User: The target is 3-dehydroquinate dehydratase from Buchnera aphidicola subsp. Acyrthosiphon pisum.

Target sequence: MKNNINILLINGPNLNLLGTRETEIYGDITLPDLLKNLEKRAKKLNMSLKHIQSNAEHVLIDKIHSSRKNINYIIINPAAFTHTSIAIRDALIAVEIPFIEIHISNIYSREDFRSHSWLSDISQGVICGLGLDGYHWALETISNRLIHLK

Starting minibinder: RYRARVEYDPRTDRYAIFIFAPDGEQLATLIFRAEFFPPSDLSRSWEQDGNRLRLEIIPTADGVTATVRRLN

A model of the two together, with the target as the first chain:
Amino acid sequence: MKNNINILLINGPNLNLLGTRETEIYGDITLPDLLKNLEKRAKKLNMSLKHIQSNAEHVLIDKIHSSRKNINYIIINPAAFTHTSIAIRDALIAVEIPFIEIHISNIYSREDFRSHSWLSDISQGVICGLGLDGYHWALETISNRLIHLK
Amino acid sequence: RYRARVEYDPRTDRYAIFIFAPDGEQLATLIFRAEFFPPSDLSRSWEQDGNRLRLEIIPTADGVTATVRRLN
Repeated sequence: MKNNINILLINGPNLNLLGTRETEIYGDITLPDLLKNLEKRAKKLNMSLKHIQSNAEHVLIDKIHSSRKNINYIIINPAAFTHTSIAIRDALIAVEIPFIEIHISNIYSREDFRSHSWLSDISQGVICGLGLDGYHWALETISNRLIHLK
Repeated sequence: RYRARVEYDPRTDRYAIFIFAPDGEQLATLIFRAEFFPPSDLSRSWEQDGNRLRLEIIPTADGVTATVRRLN
């Protein structure tokens, strides 16, 4: 019998405002509502979802470090830290936890996506521009890969 | 009409899927390591500017193809 798969969802700066601003771009579902829906989806997939949102880079870094013991996969929407945070990049490398990077909007509207993210080249995958469905898609992809493959 | 383009980079062993609006605007980008790509029967639907869109990812003998269509 396999152990439960533990997922950590990381949301970077300003994502606490989701559903309250720029709803034409990001929709009207708030971050707490999204998290409730994702927790339900994860439970149906036999996975446990933990989550953190912070505007503070060091809070996210420390969370990544502490995940080393019991987190199997990370889903990260790094928001503005996508473009600025070598520190988060280095934290993800150090803990060697695989991760999927997501963005609600398509930050790679051009074909050269590697020049816009400190994380994408070390990720298992990147999902941009599918709105909130990107979060759900990342969960389902991880479920398919981890439950079927050791 | 909406369309998808698939590119494979053998240096990194990754597929990239680009989704375009009828006017050529790039709407979405998905990038995965080849070993991590989802099974062929997976599809995803989402809302884009009042349109319900569906992405289908289909394995082939040598990789994957992708299509996108409007549902409404």

Every structure and binding effect discussed here is computed, not measured.

What does the binder replacement Q48->L do?

Reply: Q48->L is predicted to be tolerated, so the starting design remains the current lead. Q48, on the binder's fourth strand, only grazes target G129, and leucine finds no lasting partner. That marginal role probably explains why losing the polar amide matters little.

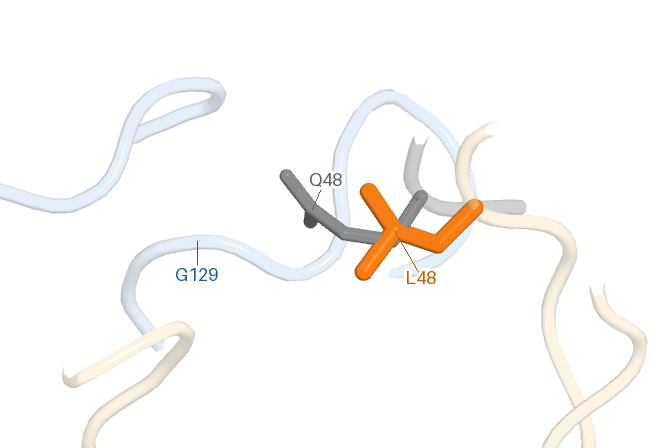
Q48->L beside target G129, with the old side chain gray, the new one orange and the target blue. These views use one predicted model apiece and draw its polar contacts as dashes; the description keeps to bonds found in a majority of the models.

User: What about R33->Y?

Reply: R33->Y is expected to be neutral and is not kept. R33, on the third strand, hydrogen-bonds to target Q124, including backbone to backbone. Tyrosine still rests against Q124 but bonds to the backbone of target D121, while binder R14 loses its bonds to target D121 and S123. The gains and losses may cancel.

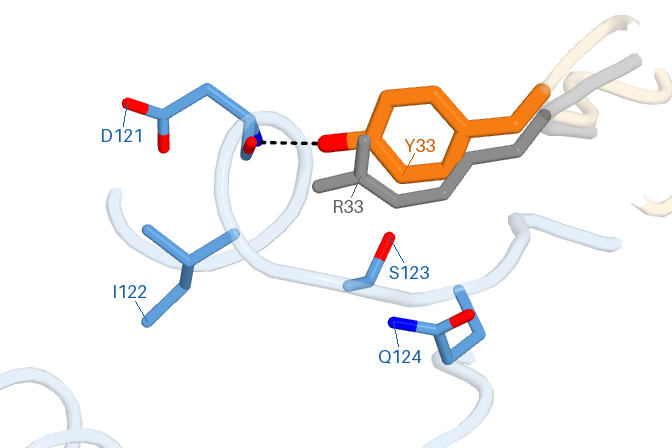
R33->Y with target D121, I122, S123 and Q124.

User: How does Q26->E fare?

Reply: No real change is predicted for Q26->E, and the current lead stands. The backbone of this loop residue loses its hydrogen bond to target N106, and glutamate only skims target N106, Y108 and S109. Elsewhere, binder P38 and P39 reach target H148, which may compensate.

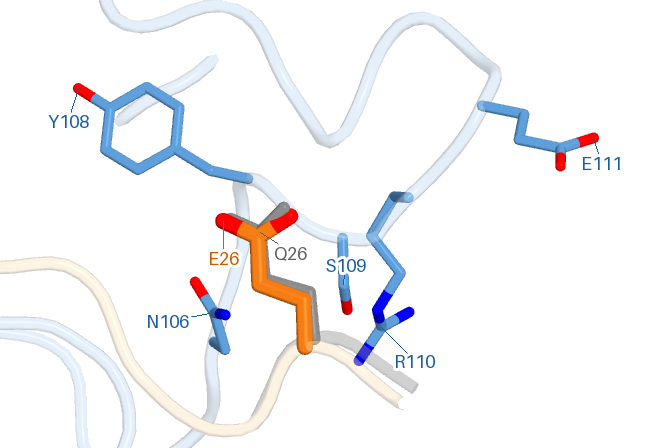
Q26->E with target N106, Y108, S109, R110 and E111.

User: And the mutant combining A28->M and E35->Q?

Reply: The pair is expected to hurt and is dropped. A28, on the third strand, nestles against target G129 and L130, whereas methionine touches only L130. In the following loop, Q35 lacks the backbone hydrogen bond that E35 makes to target R145, and binder F32 and F36 also lose contacts. The longer methionine may displace the strand, but the two effects cannot be separated.

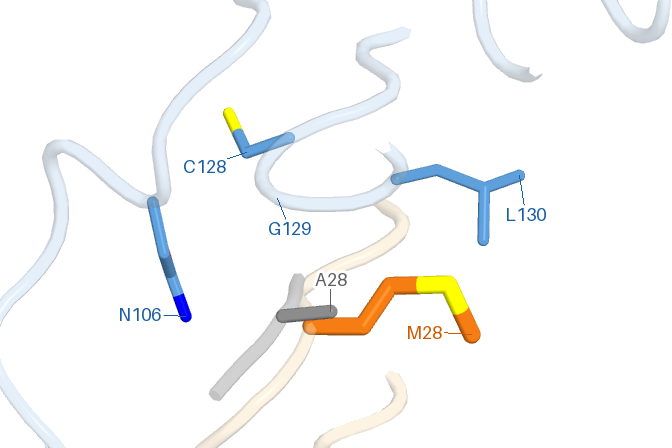
A28->M with target N106, C128, G129 and L130.

User: What happens with E35->D, P39->K and E56->T?

Reply: Together they are predicted to be advantageous, and this mutant becomes the current lead. D35 keeps the backbone bond to target R145, and position 56, on the fifth strand, has no stable target contact either way. P39 has none either, but K39 lies against target H148 and bonds through its backbone to target N144, despite the like charge of R145 nearby. Binder S40 also gains bonds to N144. Removing proline's rigid ring may let the loop settle onto this target helix, though no replacement is tested alone.

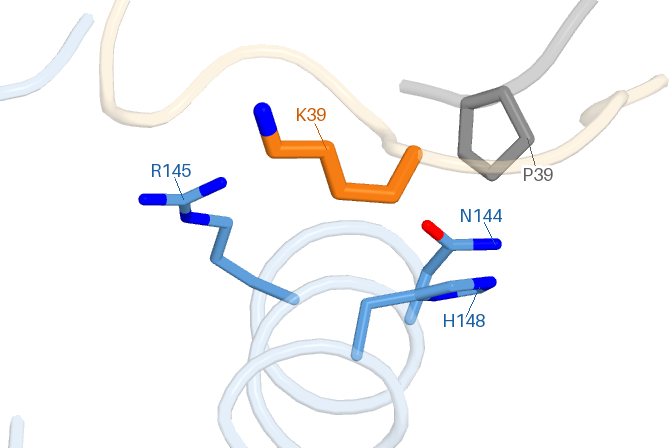
P39->K with target N144, R145 and H148.

User: What about T29->V, R44->V and W46->M?

Reply: This combination is predicted to be damaging, so the current lead stays. V29 preserves the third strand's backbone pairing with target C128 but loses touch with target Y108. On the fourth strand, M46 meets target L130 and D133 as tryptophan does, while V44 still touches target W137 but gives up arginine's salt bridge to D133. That lost charge pair is a plausible cause, although any of the three could contribute.

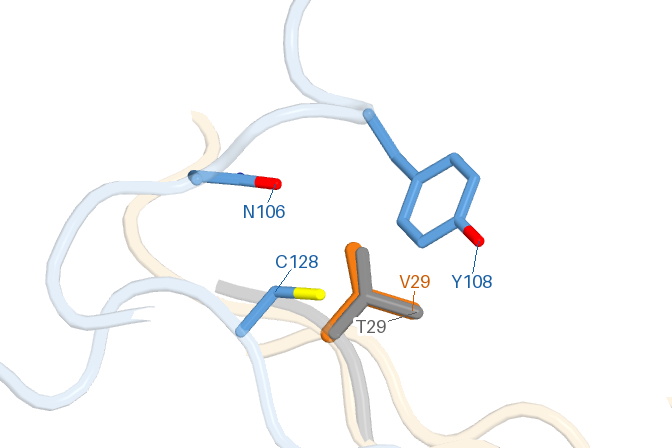
T29->V with target N106, Y108 and C128.

User: How about T29->L?

Reply: T29->L is expected to help slightly and joins the current lead. Like threonine, leucine leans on target Y108 and pairs with the backbone of target C128. Elsewhere, binder R44 gains a salt bridge to target E140, and binder I31 leaves Y108. The contacts at position 29 do not themselves explain the small gain.

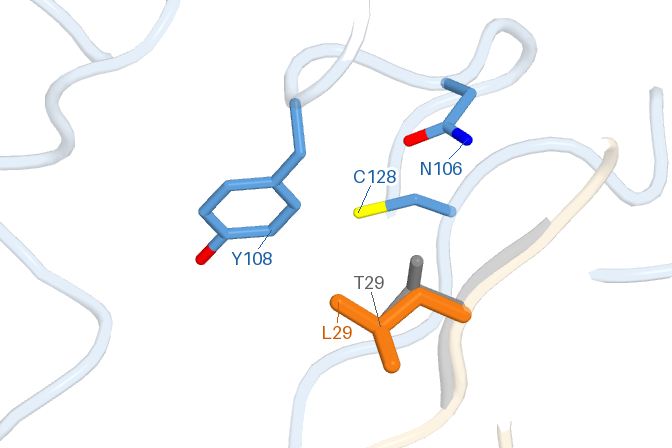
T29->L with target N106, Y108 and C128.

User: What does F37->Y do?

Reply: F37->Y is predicted to be damaging and is not carried forward. F37, in the loop, bonds through its backbone to target R145, which tyrosine merely brushes. Binder F36 also loses contact with target I142, and binder K39 with R145. Accommodating the added hydroxyl may shift the loop away from the helix.

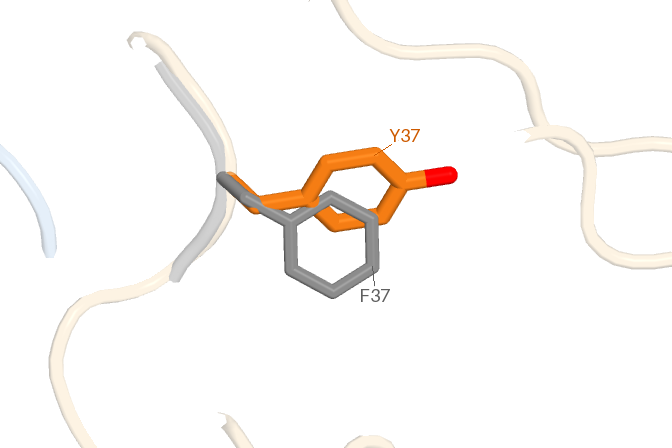
F37->Y, with no target residue close enough to be drawn.

User: And L27->Q?

Reply: L27->Q is predicted to be tolerated, leaving the current lead unchanged. At this third-strand position, both residues make only glancing contact with target N106 and G129, so the choice between a hydrophobic and a polar side chain seems to matter little.

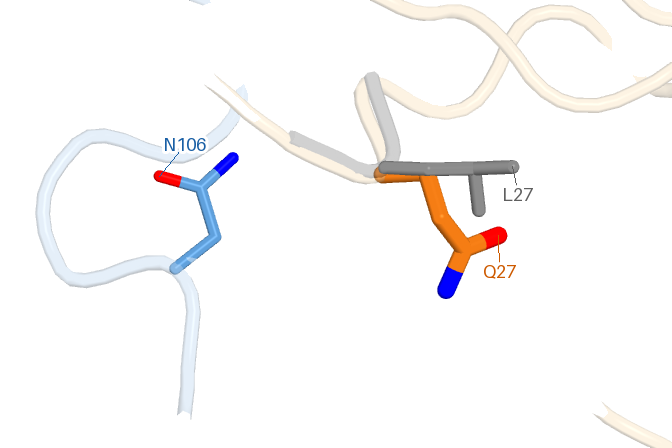
L27->Q beside target N106.

User: What comes of L29->K with F37->L?

Reply: The pair is expected to help, and both enter the current lead. K29 retains the contact with target Y108 and the backbone bond to target C128, and lysine's long hydrocarbon stem can lie against a ring much as leucine does. L37 keeps the backbone bond to target R145. No new contact appears and some are lost elsewhere, so the contacts do not explain the gain, and neither replacement can take sole credit.

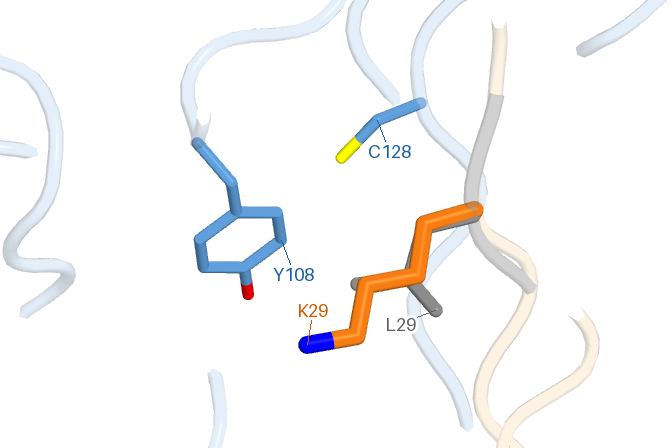
L29->K with target Y108 and C128.

User: What about R1->E, K29->E and R44->I?

Reply: This mutant is predicted to be severely damaging and is set aside. Position 1 has no lasting target contact either way, and E29 keeps lysine's contacts. I44 still touches target W137, but loses target H136 and the salt bridge to target D133. As with valine, a short, uncharged side chain there may be a poor substitute for arginine. All three replacements also make the binder more negative, so the cause remains uncertain.

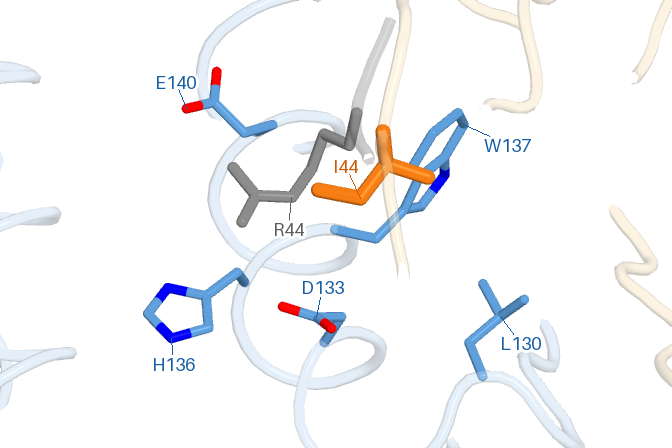
R44->I with target L130, D133, H136, W137 and E140.

User: How does A28->L fare?

Reply: A28->L is expected to hurt badly, so alanine stays. Leucine meets the same target residues, G129 and L130, but binder Q26 loses its bond to target N106, and binder R33 loses a bond to target Q124. There is probably too little room for a larger side chain without disturbing the strand, which would also fit the mutant carrying M28.

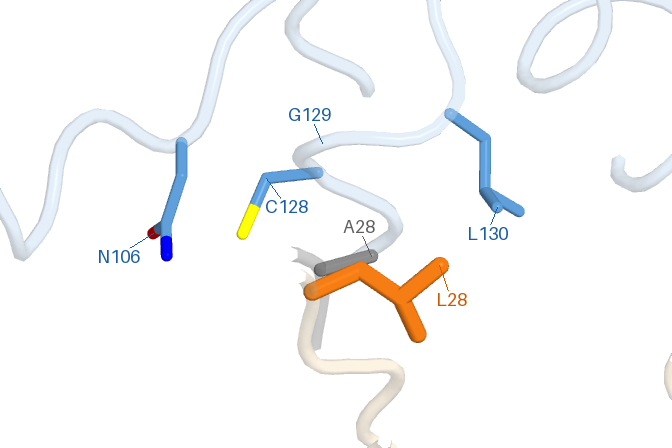
A28->L with target N106, C128, G129 and L130.

User: And Q26->E together with V64->I?

Reply: These are predicted to make little difference, and neither is kept. Here E26 retains the backbone bond to target N106 and adds side-chain bonding to it, yet the result is as neutral as for Q26->E alone. Position 64, on the sixth strand, has no consistent target partner with either residue.

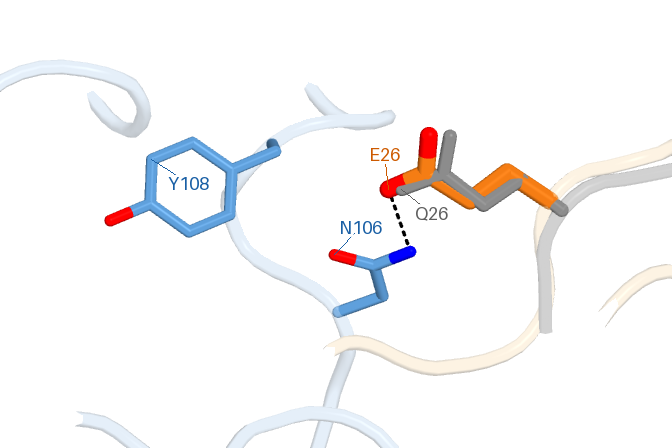
Q26->E with target N106 and Y108.

User: What does S40->G do?

Reply: S40->G is predicted to be slightly advantageous and becomes part of the current lead. Serine bonds to target N144 through its side chain, whereas glycine does so through its backbone. Binder P38 gains contact with target T141 and binder L42 with target E140, although binder F36 loses target T141 and I142. Glycine's flexibility may ease the loop's fit against the helix.

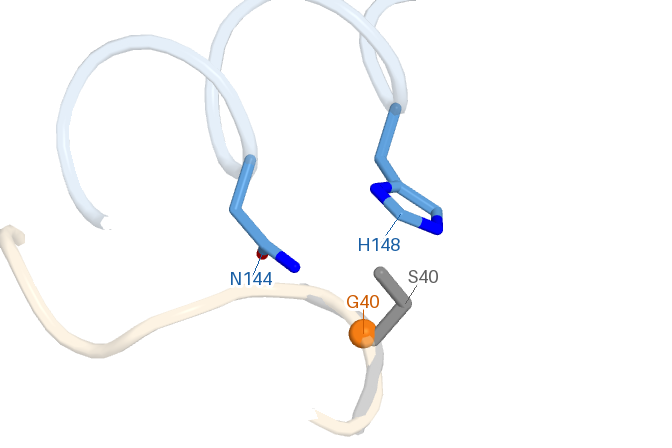
S40->G with target N144 and H148.

User: Which design is best overall, and what does this target want from a binder?

Reply: The best is the S40->G mutant, predicted to bind far better than the start. It also carries T29->K, E35->D, F37->L, P39->K and E56->T.

Its sequence: RYRARVEYDPRTDRYAIFIFAPDGEQLAKLIFRADFLPKGDLSRSWEQDGNRLRLTIIPTADGVTATVRRLN

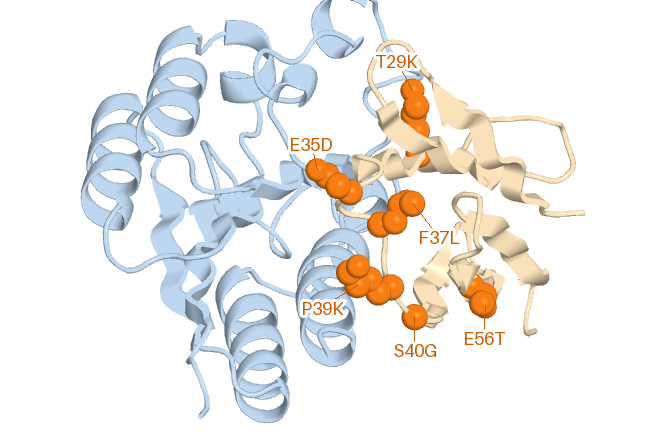
The whole final complex, with the target pale blue, the binder pale orange and side chains that differ from the start as orange spheres.

The predictions favor a binder strand whose backbone at positions 29, 31 and 33 pairs with target C128, V126 and Q124. Along it, they favor a small alanine at 28, against target G129 and L130, and leucine or lysine at 29, beside target Y108. In the best model, binder L30, I31, F32, F36 and W46 supply hydrophobic contact, and binder R14 bonds to the target backbone around D121, though none of these is varied alone.

At the target helix, the predictions favor a binder loop from 35 to 40 that offers its backbone to target N144 and R145, with L37, K39 and G40 in the best version. They also appear to favor arginine at binder position 44, which can both lie against target W137 and pair with the acidic target residues D133 and E140.

Binder positions 26, 27, 33 and 48 tolerate the replacements tried. The predictions argue against bulk at 28, tyrosine at 37 and, less certainly because other replacements accompany them, short hydrophobic side chains at 44.